The target is a DUF1064 domain-containing protein from Planctomycetia.

Target sequence: MNATEKRFEQNVLWTLKAAGEVKSWRYEAVKFRLANNTFYTPDFMVNRADGLVEFVDVKGSGGWEQHTRIKIKVCAEQYPEFVFAGYTEARGSRNRGEFNREEF

Starting nanobody, numbered sequentially along the chain: QVKLEESGGGLVQAGRSLRLSCAASEHLSSLLYMGWFRQAPGKERESVAVINMSNGKPSYADSVKGRFTISRDNAKKTLYLQMNSLKPEDTAVYYCAADKERFGGNLSWGQGTQVTVSS

In silico complex, binder last:
Amino acid sequence: MNATEKRFEQNVLWTLKAAGEVKSWRYEAVKFRLANNTFYTPDFMVNRADGLVEFVDVKGSGGWEQHTRIKIKVCAEQYPEFVFAGYTEARGSRNRGEFNREEF
Amino acid sequence: QVKLEESGGGLVQAGRSLRLSCAASEHLSSLLYMGWFRQAPGKERESVAVINMSNGKPSYADSVKGRFTISRDNAKKTLYLQMNSLKPEDTAVYYCAADKERFGGNLSWGQGTQVTVSS
């Protein structure tokens, strides 16, 4: 788990659990096979309080690799029973630990 | 967009108390949760206390349990953090945050208020 993922876990997931919106999560709990020799491992599997399972990918302020965005979109289309989201850390040292959510 | 303004920070001696306030631009019932975060020099921003706005249930980081109390005054649109038994390790910029959307990464943040605890 890298530093950005640790900040996300501490500042976003813990806060949502404390607020009663998240029940639990697991780091890299699921690996999706998209095609022959093509896989996607979300950073977190999140058990939401509303009963939905959300898979989360976390990115630093440098933005998304296009290959990762494509893989998330493929998963979101193949598994409509799950929620897929990406979080991007805000730019600048003063905003470190702040994240913006995009749902796929 | 909710506007948040913190106040009540300052320099205090260890063992003393301080109360932070966060004024919101709208009624607190329109928010899902509010919280206090802090960032010490050279450290990462961390959650300190969170309150669920629908039921008023507070939650605290282990480092502040028993010493800090989060509360609210709906009539004044204000969130509070009562900080007792302050330690030098509590020195940080304290931020108020609020969320109107479930699972939103677009929290509303205040500008922060400095708390400095001298030994």
């Amino acid at each position: 788990m890298n530093a950005t993922e640790k900040r996300f876990e501490q500042n976003v997931l813990w806060t949502l659990k404390a607020a009663g919106e998240v029940k639990s999560w697991r780091y890299e709990a699921v690996k999706f096979r998209l095609a022959n020799n093509t896989f996607y491992t979300p950073d977190f599997m999140v058990n939401r309080a509303d009963g939905l399972v959300e898979f989360v990918d976390v990115k630093g302020s440098g933005g998304w690799e296009q290959h990762t965005r494509i893989k998330i979109k493929v998963c979101a289309e193949q598994y409509p029973e799950f929620v897929f989201a990406g979080y991007t850390e805000a730019r600048g040292s003063r905003n470190r630990g702040e994240f913006n959510r995009e749902e796929f | 967009q909710v506007k948040l303004e913190e106040s009540g920070g300052g320099l205090v001696q260890a063992g003393r108390s301080l109360r932070l306030s966060c004024a919101a631009s709208e009624h607190l019932s329109s928010l899902l949760y509010m919280g206090w975060f802090r960032q010490a020099p050279g450290k990462e921003r961390e959650s300190v206390a969170v309150i669920n706005m629908s039921n008023g249930k507070p939650s605290y980081a282990d480092s502040v349990k028993g010493r800090f109390t989060i509360s609210r005054d709906n009539a004044k649109k204000t969130l509070y953090l009562q900080m007792n038994s302050l330690k030098p390790e509590d020195t940080a910029v304290y931020y108020c945050a609020a969320d109107k959307e479930r699972f939103g990464g677009n929290l509303s943040w205040g500008q922060g208020t400095q708390v400095t605890v001298s030994s």

All structures and changes in binding described here were computed, not measured.

## Variant 1: Arg102 to Phe

Arg102, in the binder's CDR3, only grazed the target's Glu21 and Asp50. With phenylalanine there, predicted affinity was lower, and the complex could not be modelled reliably. A positive charge may have been useful near these acidic residues.

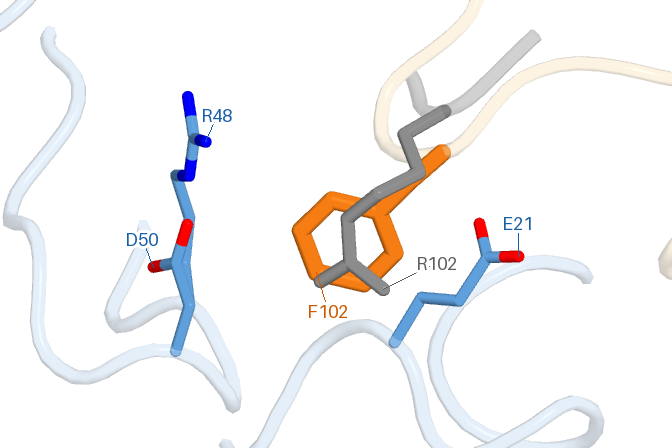
Arg102 to Phe near the target's Glu21, Arg48 and Asp50, with the old side chain gray, the new one orange and target residues blue. These views use one predicted model apiece and draw its polar contacts as dashes; only those that persist from model to model count as bonds in the text.

## Variant 2: Tyr33 to Asp, Gly105 to Asp

Tyr33 in CDR1 lay against Thr15, Leu16 and Ala19 of a target helix, while Gly105 in CDR3 skimmed target residues 99 to 101. Predicted affinity was essentially unchanged, and neither mutation was kept. The binder adopted a different pose, with Asp33 against the target's Trp14, so the result said little about aspartate at the original site.

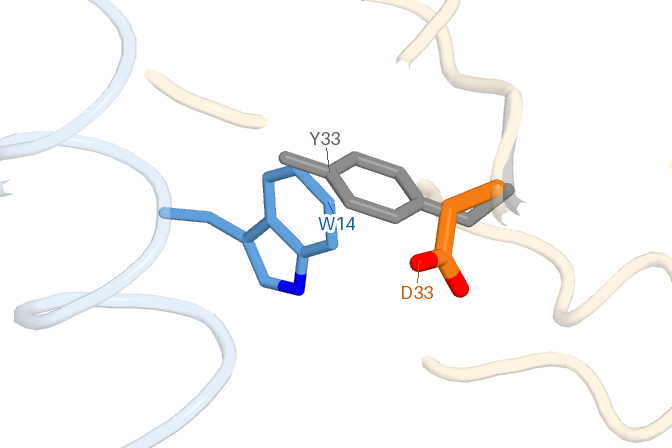
Tyr33 to Asp beside the target's Trp14, with the old binder laid onto the new pose.

## Variant 3: Asn106 to Arg

Asn106 in CDR3 made slight contact with the target strand containing Phe99, Asn100 and Arg101. The variant scored level with the parent sequence and was set aside. Arg106 formed a salt bridge to the target's Glu98 and a hydrogen bond to Asn100, but the cost of desolvating and ordering a long, charged side chain may have offset them.

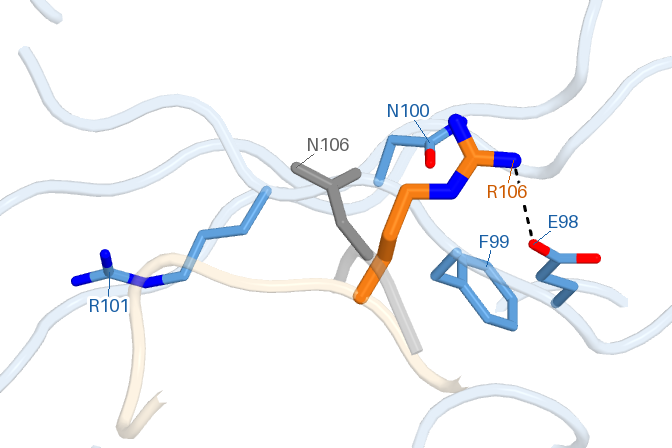
Asn106 to Arg beside target residues Glu98 to Arg101.

## Variant 4: Phe103 to Tyr

Phe103 in CDR3 rested against the target's Glu21 and Arg48, and its backbone hydrogen-bonded to Tyr87 and Arg101. Adding a hydroxyl lowered predicted affinity and left no dependable pose. The site may have lacked room or a partner for the polar group.

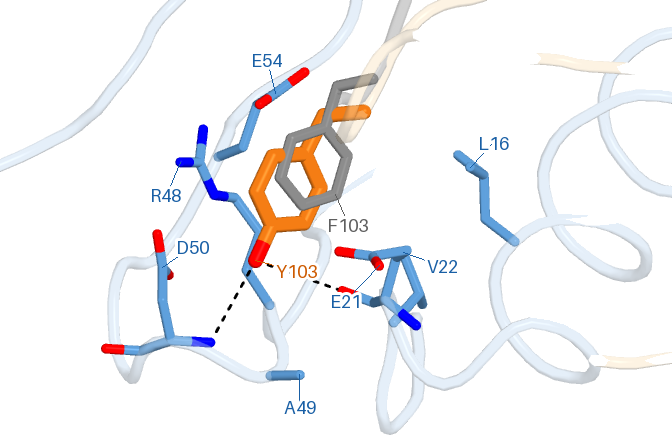
Phe103 to Tyr among target residues including Glu21, Arg48 and Asp50.

## Variant 5: Leu32 to Val

Leu32 in CDR1 had no consistent contact with the target. Predicted affinity was much higher with valine, and this variant became the parent sequence. Val32 packed against the target's Glu21, which now also formed a salt bridge with the binder's Arg102. The shorter, β-branched side chain may have helped the loops settle around that glutamate.

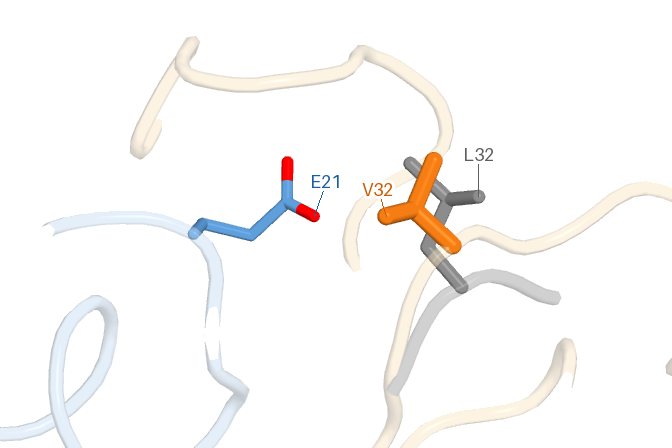
Leu32 to Val beside the target's Glu21.

## Variant 6: Asn106 to Arg

In the Val32 parent sequence, Asn106 leaned on the target's Arg101. This time arginine scored far below the parent sequence. It again reached the target's Glu98 and Asn100, but no longer packed against Arg101. These contacts did not readily explain so large a drop.

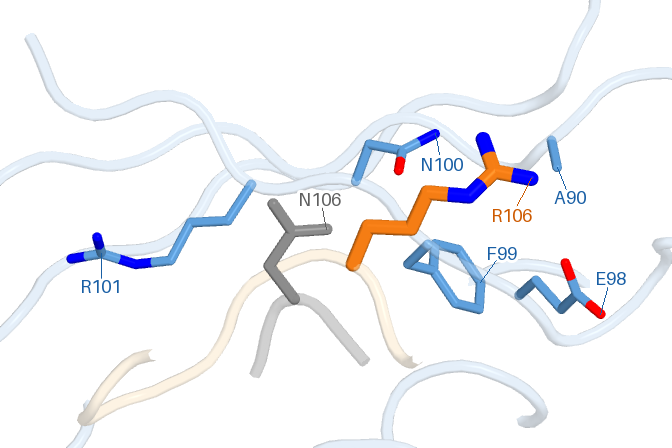
Asn106 to Arg near the target's Glu98, Asn100 and Arg101.

## Variant 7: Tyr33 to Arg, Gly104 to Gln

Tyr33 covered the target's Thr15, Leu16 and Ala19, and Gly104 in CDR3 brushed Tyr87 and Arg101. Together the mutations sharply lowered predicted affinity. Gln104 hydrogen-bonded to both of those strand residues, but Arg33 kept only Ala19 of the helix contacts. It paired with the target's Glu21, which lost its contacts with the binder's Val32 and Arg102. Arg33 may thus have displaced useful interactions, although its effect was not isolated.

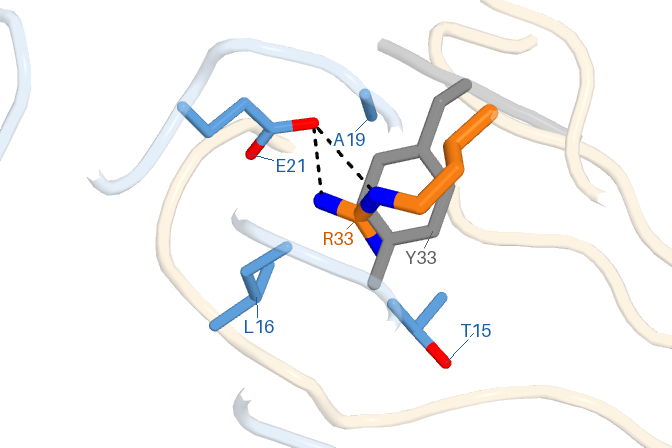
Tyr33 to Arg beside the target's Thr15, Leu16, Ala19 and Glu21.

## Variant 8: Phe103 to Leu, Gly104 to Leu

Phe103 now spanned the target's Glu21, Arg48, Ala49 and Asp50, while Gly104 made only marginal contact. The double mutant scored far below the parent sequence. Leu104 reached the target's Leu16 and Arg101, but Leu103 packed against Arg48 alone. Loss of the ring, crowding at position 104, or both could have been responsible.

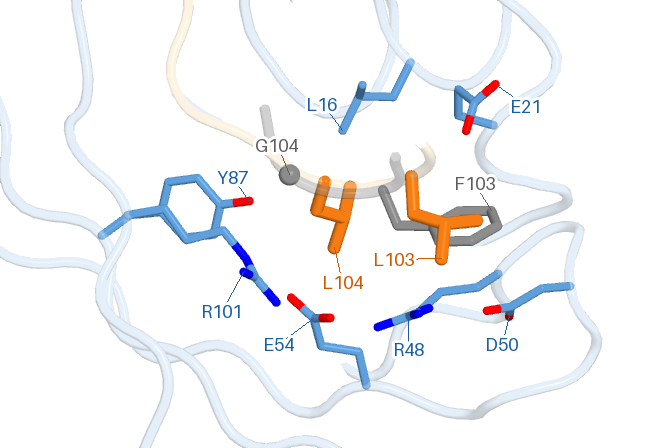
Phe103 to Leu and Gly104 to Leu among target residues including Leu16, Arg48 and Arg101.

## Variant 9: Asn52 to Leu, Asn106 to Gly

Asn52 in CDR2 hydrogen-bonded to the backbone of the target's Ala19, and Asn106 lay against Arg101. Predicted affinity fell steeply, and no trustworthy pose emerged. Leucine's side chain cannot make that hydrogen bond, and glycine may have loosened CDR3, but the two effects could not be separated.

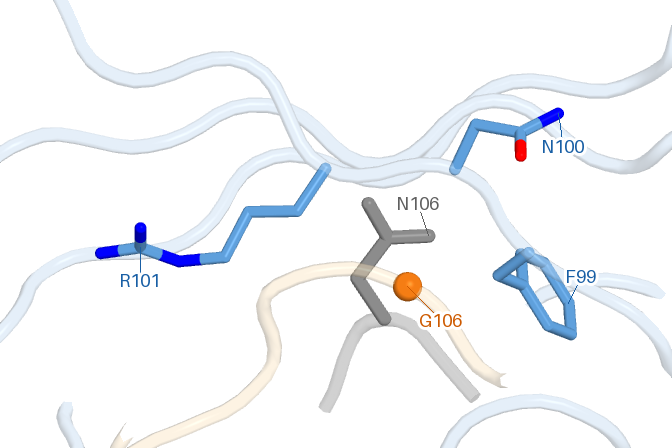
Asn106 to Gly near the target's Phe99, Asn100 and Arg101.

## Variant 10: Tyr33 to Phe, Gly104 to Ser

Tyr33 still sat on the target's Thr15, Leu16 and Ala19, with Gly104 at the margin of Tyr87 and Arg101. This variant scored far above the parent sequence and replaced it, carrying Val32 along. Phe33 kept the helix contacts and added the target's Glu21, while Ser104 touched the target only lightly. A ring without a hydroxyl may have suited the largely nonpolar patch, and serine may have restrained CDR3. Neither mutation was tested alone.

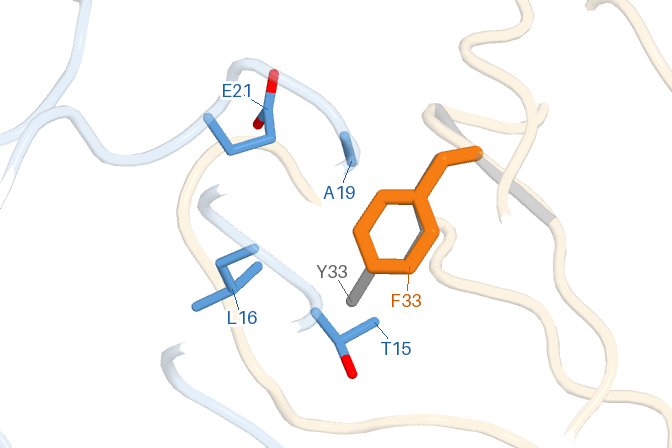
Tyr33 to Phe against the target's Thr15, Leu16, Ala19 and Glu21.

## Variant 11: Phe103 to Leu

Phe103 packed against the target's Glu21, Arg48 and Asp50 and made a backbone hydrogen bond to Glu21. Predicted affinity was much lower with leucine. Leu103 kept the same partners, although a backbone hydrogen bond to the target's Tyr87 moved from the binder's Gly105 to Ser104. The flat ring probably fitted this surface more closely than a branched side chain could.

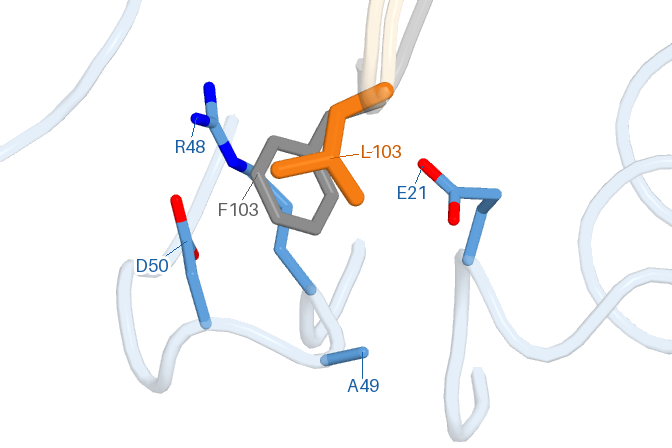
Phe103 to Leu beside the target's Glu21, Arg48, Ala49 and Asp50.

## Variant 12: Asn106 to Arg

In the current parent sequence, Asn106 lightly touched the target's Tyr87 and residues 99 to 101. Arginine lowered predicted affinity. It merely grazed the target's Arg101, and the hydrogen bond to Tyr87 again passed from the binder's Gly105 to Ser104. The loop appeared to adjust without gaining a useful contact.

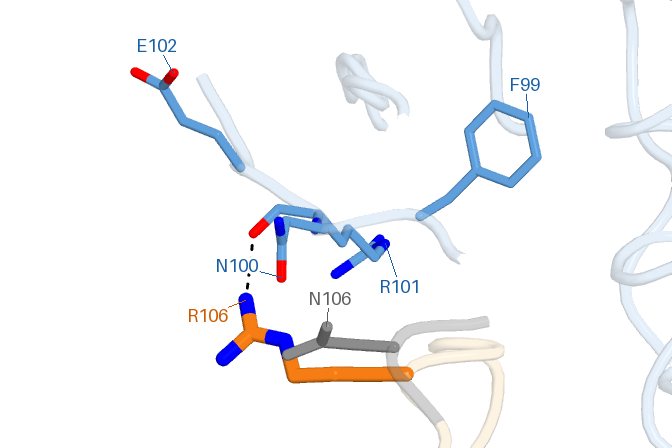
Asn106 to Arg near target residues Phe99 to Glu102.

## Variant 13: Arg102 to Pro, Asn106 to Arg

Arg102 formed a salt bridge with the target's Glu21, while Asn106 sat loosely beside the target strand. The pair scored far below the parent sequence, a larger fall than with Arg106 alone. Arg106 hydrogen-bonded to the target's Asn100, but Glu21 lost the salt bridge and its contact with the binder's Phe33, along with the backbone bond from Phe103. Proline probably both removed a useful charge and distorted the loop.

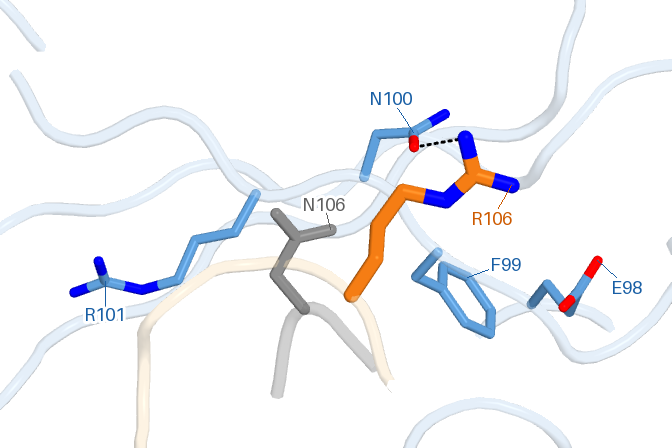
Asn106 to Arg beside target residues Glu98 to Arg101.

## Variant 14: Lys57 to Ser, Asn106 to Arg

Lys57 in CDR2 had no lasting target contact, and Asn106 had only faint ones. Predicted affinity was lower than for the parent sequence. Ser57 made no steady contact either, and Arg106 just brushed the target's Arg101. The resemblance to variant 12 suggested that position 57 mattered little.

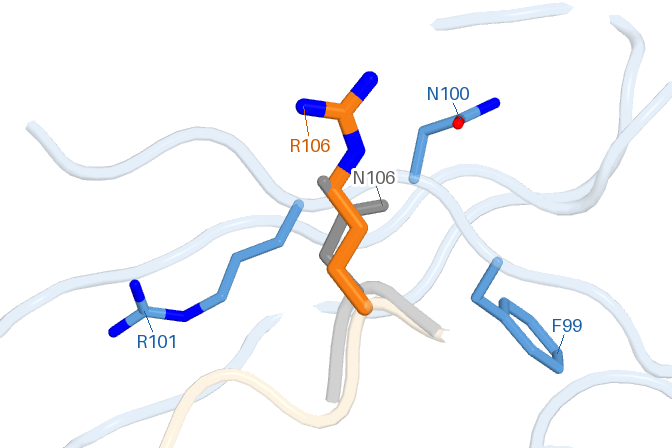
Asn106 to Arg near the target's Phe99, Asn100 and Arg101.

## Variant 15: Asn55 to Ser, Asn106 to Arg

Asn55 in CDR2 did not regularly engage the target, and Asn106 skirted its strand. This combination scored below the parent sequence. Ser55 gained no contact, and Arg106 hydrogen-bonded to the backbone of the target's Arg101. The Tyr87 bond shifted as in variant 12, suggesting that the arginine again accounted for the loss.

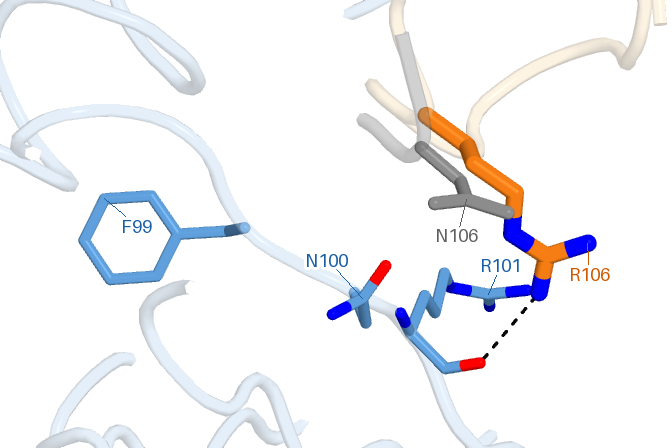
Asn106 to Arg alongside the target's Phe99, Asn100 and Arg101.

## Variant 16: Asp99 to Ala, Asn106 to Arg

The binder's Asp99, in CDR3, grazed the target's Leu16, while Asn106 lay loosely along the target strand. Predicted affinity was higher, and both mutations were kept. The pose shifted: Arg106 packed against the target's Glu98 and Phe99 and hydrogen-bonded to Asn100. The binder's Arg102 now paired with the target's Asp50, though close to the like charge of Arg48, and framework Glu44 lost its salt bridge to the target's Arg7.

Ala99 had no steady target contact. Because Arg106 alone had scored below this same parent sequence, removing the aspartate probably helped indirectly, perhaps by letting CDR3 reseat. Ala99 was not tested alone.

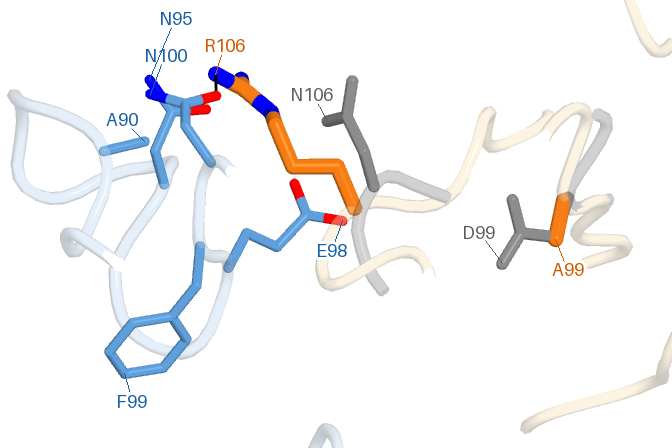
Asp99 to Ala and Asn106 to Arg near the target's Glu98, Phe99 and Asn100, with the old binder laid onto the new pose.

## The final design and the target's preferences

Variant 16 was the best overall, carrying Val32, Phe33, Ala99, Ser104 and Arg106. Its predicted affinity was far higher than that of the starting nanobody, and its interface was modelled with confidence.

Final sequence: QVKLEESGGGLVQAGRSLRLSCAASEHLSSLVFMGWFRQAPGKERESVAVINMSNGKPSYADSVKGRFTISRDNAKKTLYLQMNSLKPEDTAVYYCAAAKERFSGRLSWGQGTQVTVSS

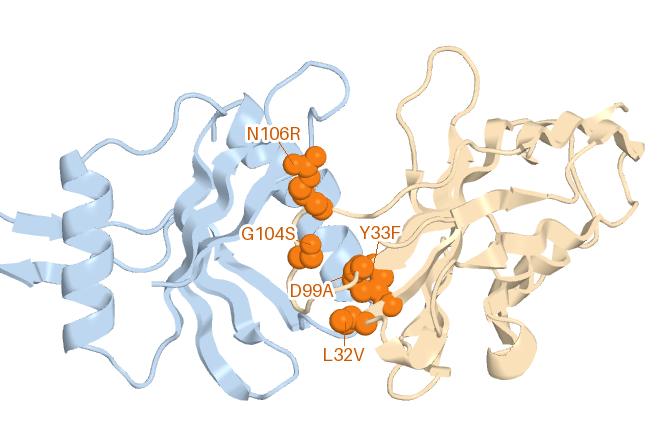
The final complex, with the target pale blue, the binder pale orange and side chains that differ from the start as orange spheres.

The predictions favored a binder that covered the target helix from Thr15 to Ala19 with nonpolar side chains, Phe33 and Val50, and kept Asn52 to hydrogen-bond to the backbone of Ala19. Beside the target's Glu21 and Arg48, they favored phenylalanine at binder position 103, with arginine at 102 to pair with a nearby carboxylate. They also favored valine at 32 and small residues at 104 and 105, where the final Gly105 bonded backbone to backbone with the target's Phe99.

The predictions argued against tyrosine or leucine at 103 and against uncharged replacements at 102. Bulky residues at 104 and arginine at 33 also appeared unfavorable, though only in paired mutations. Arginine at 106 was favored only alongside Ala99; without that partner, even a new salt bridge did not raise predicted affinity.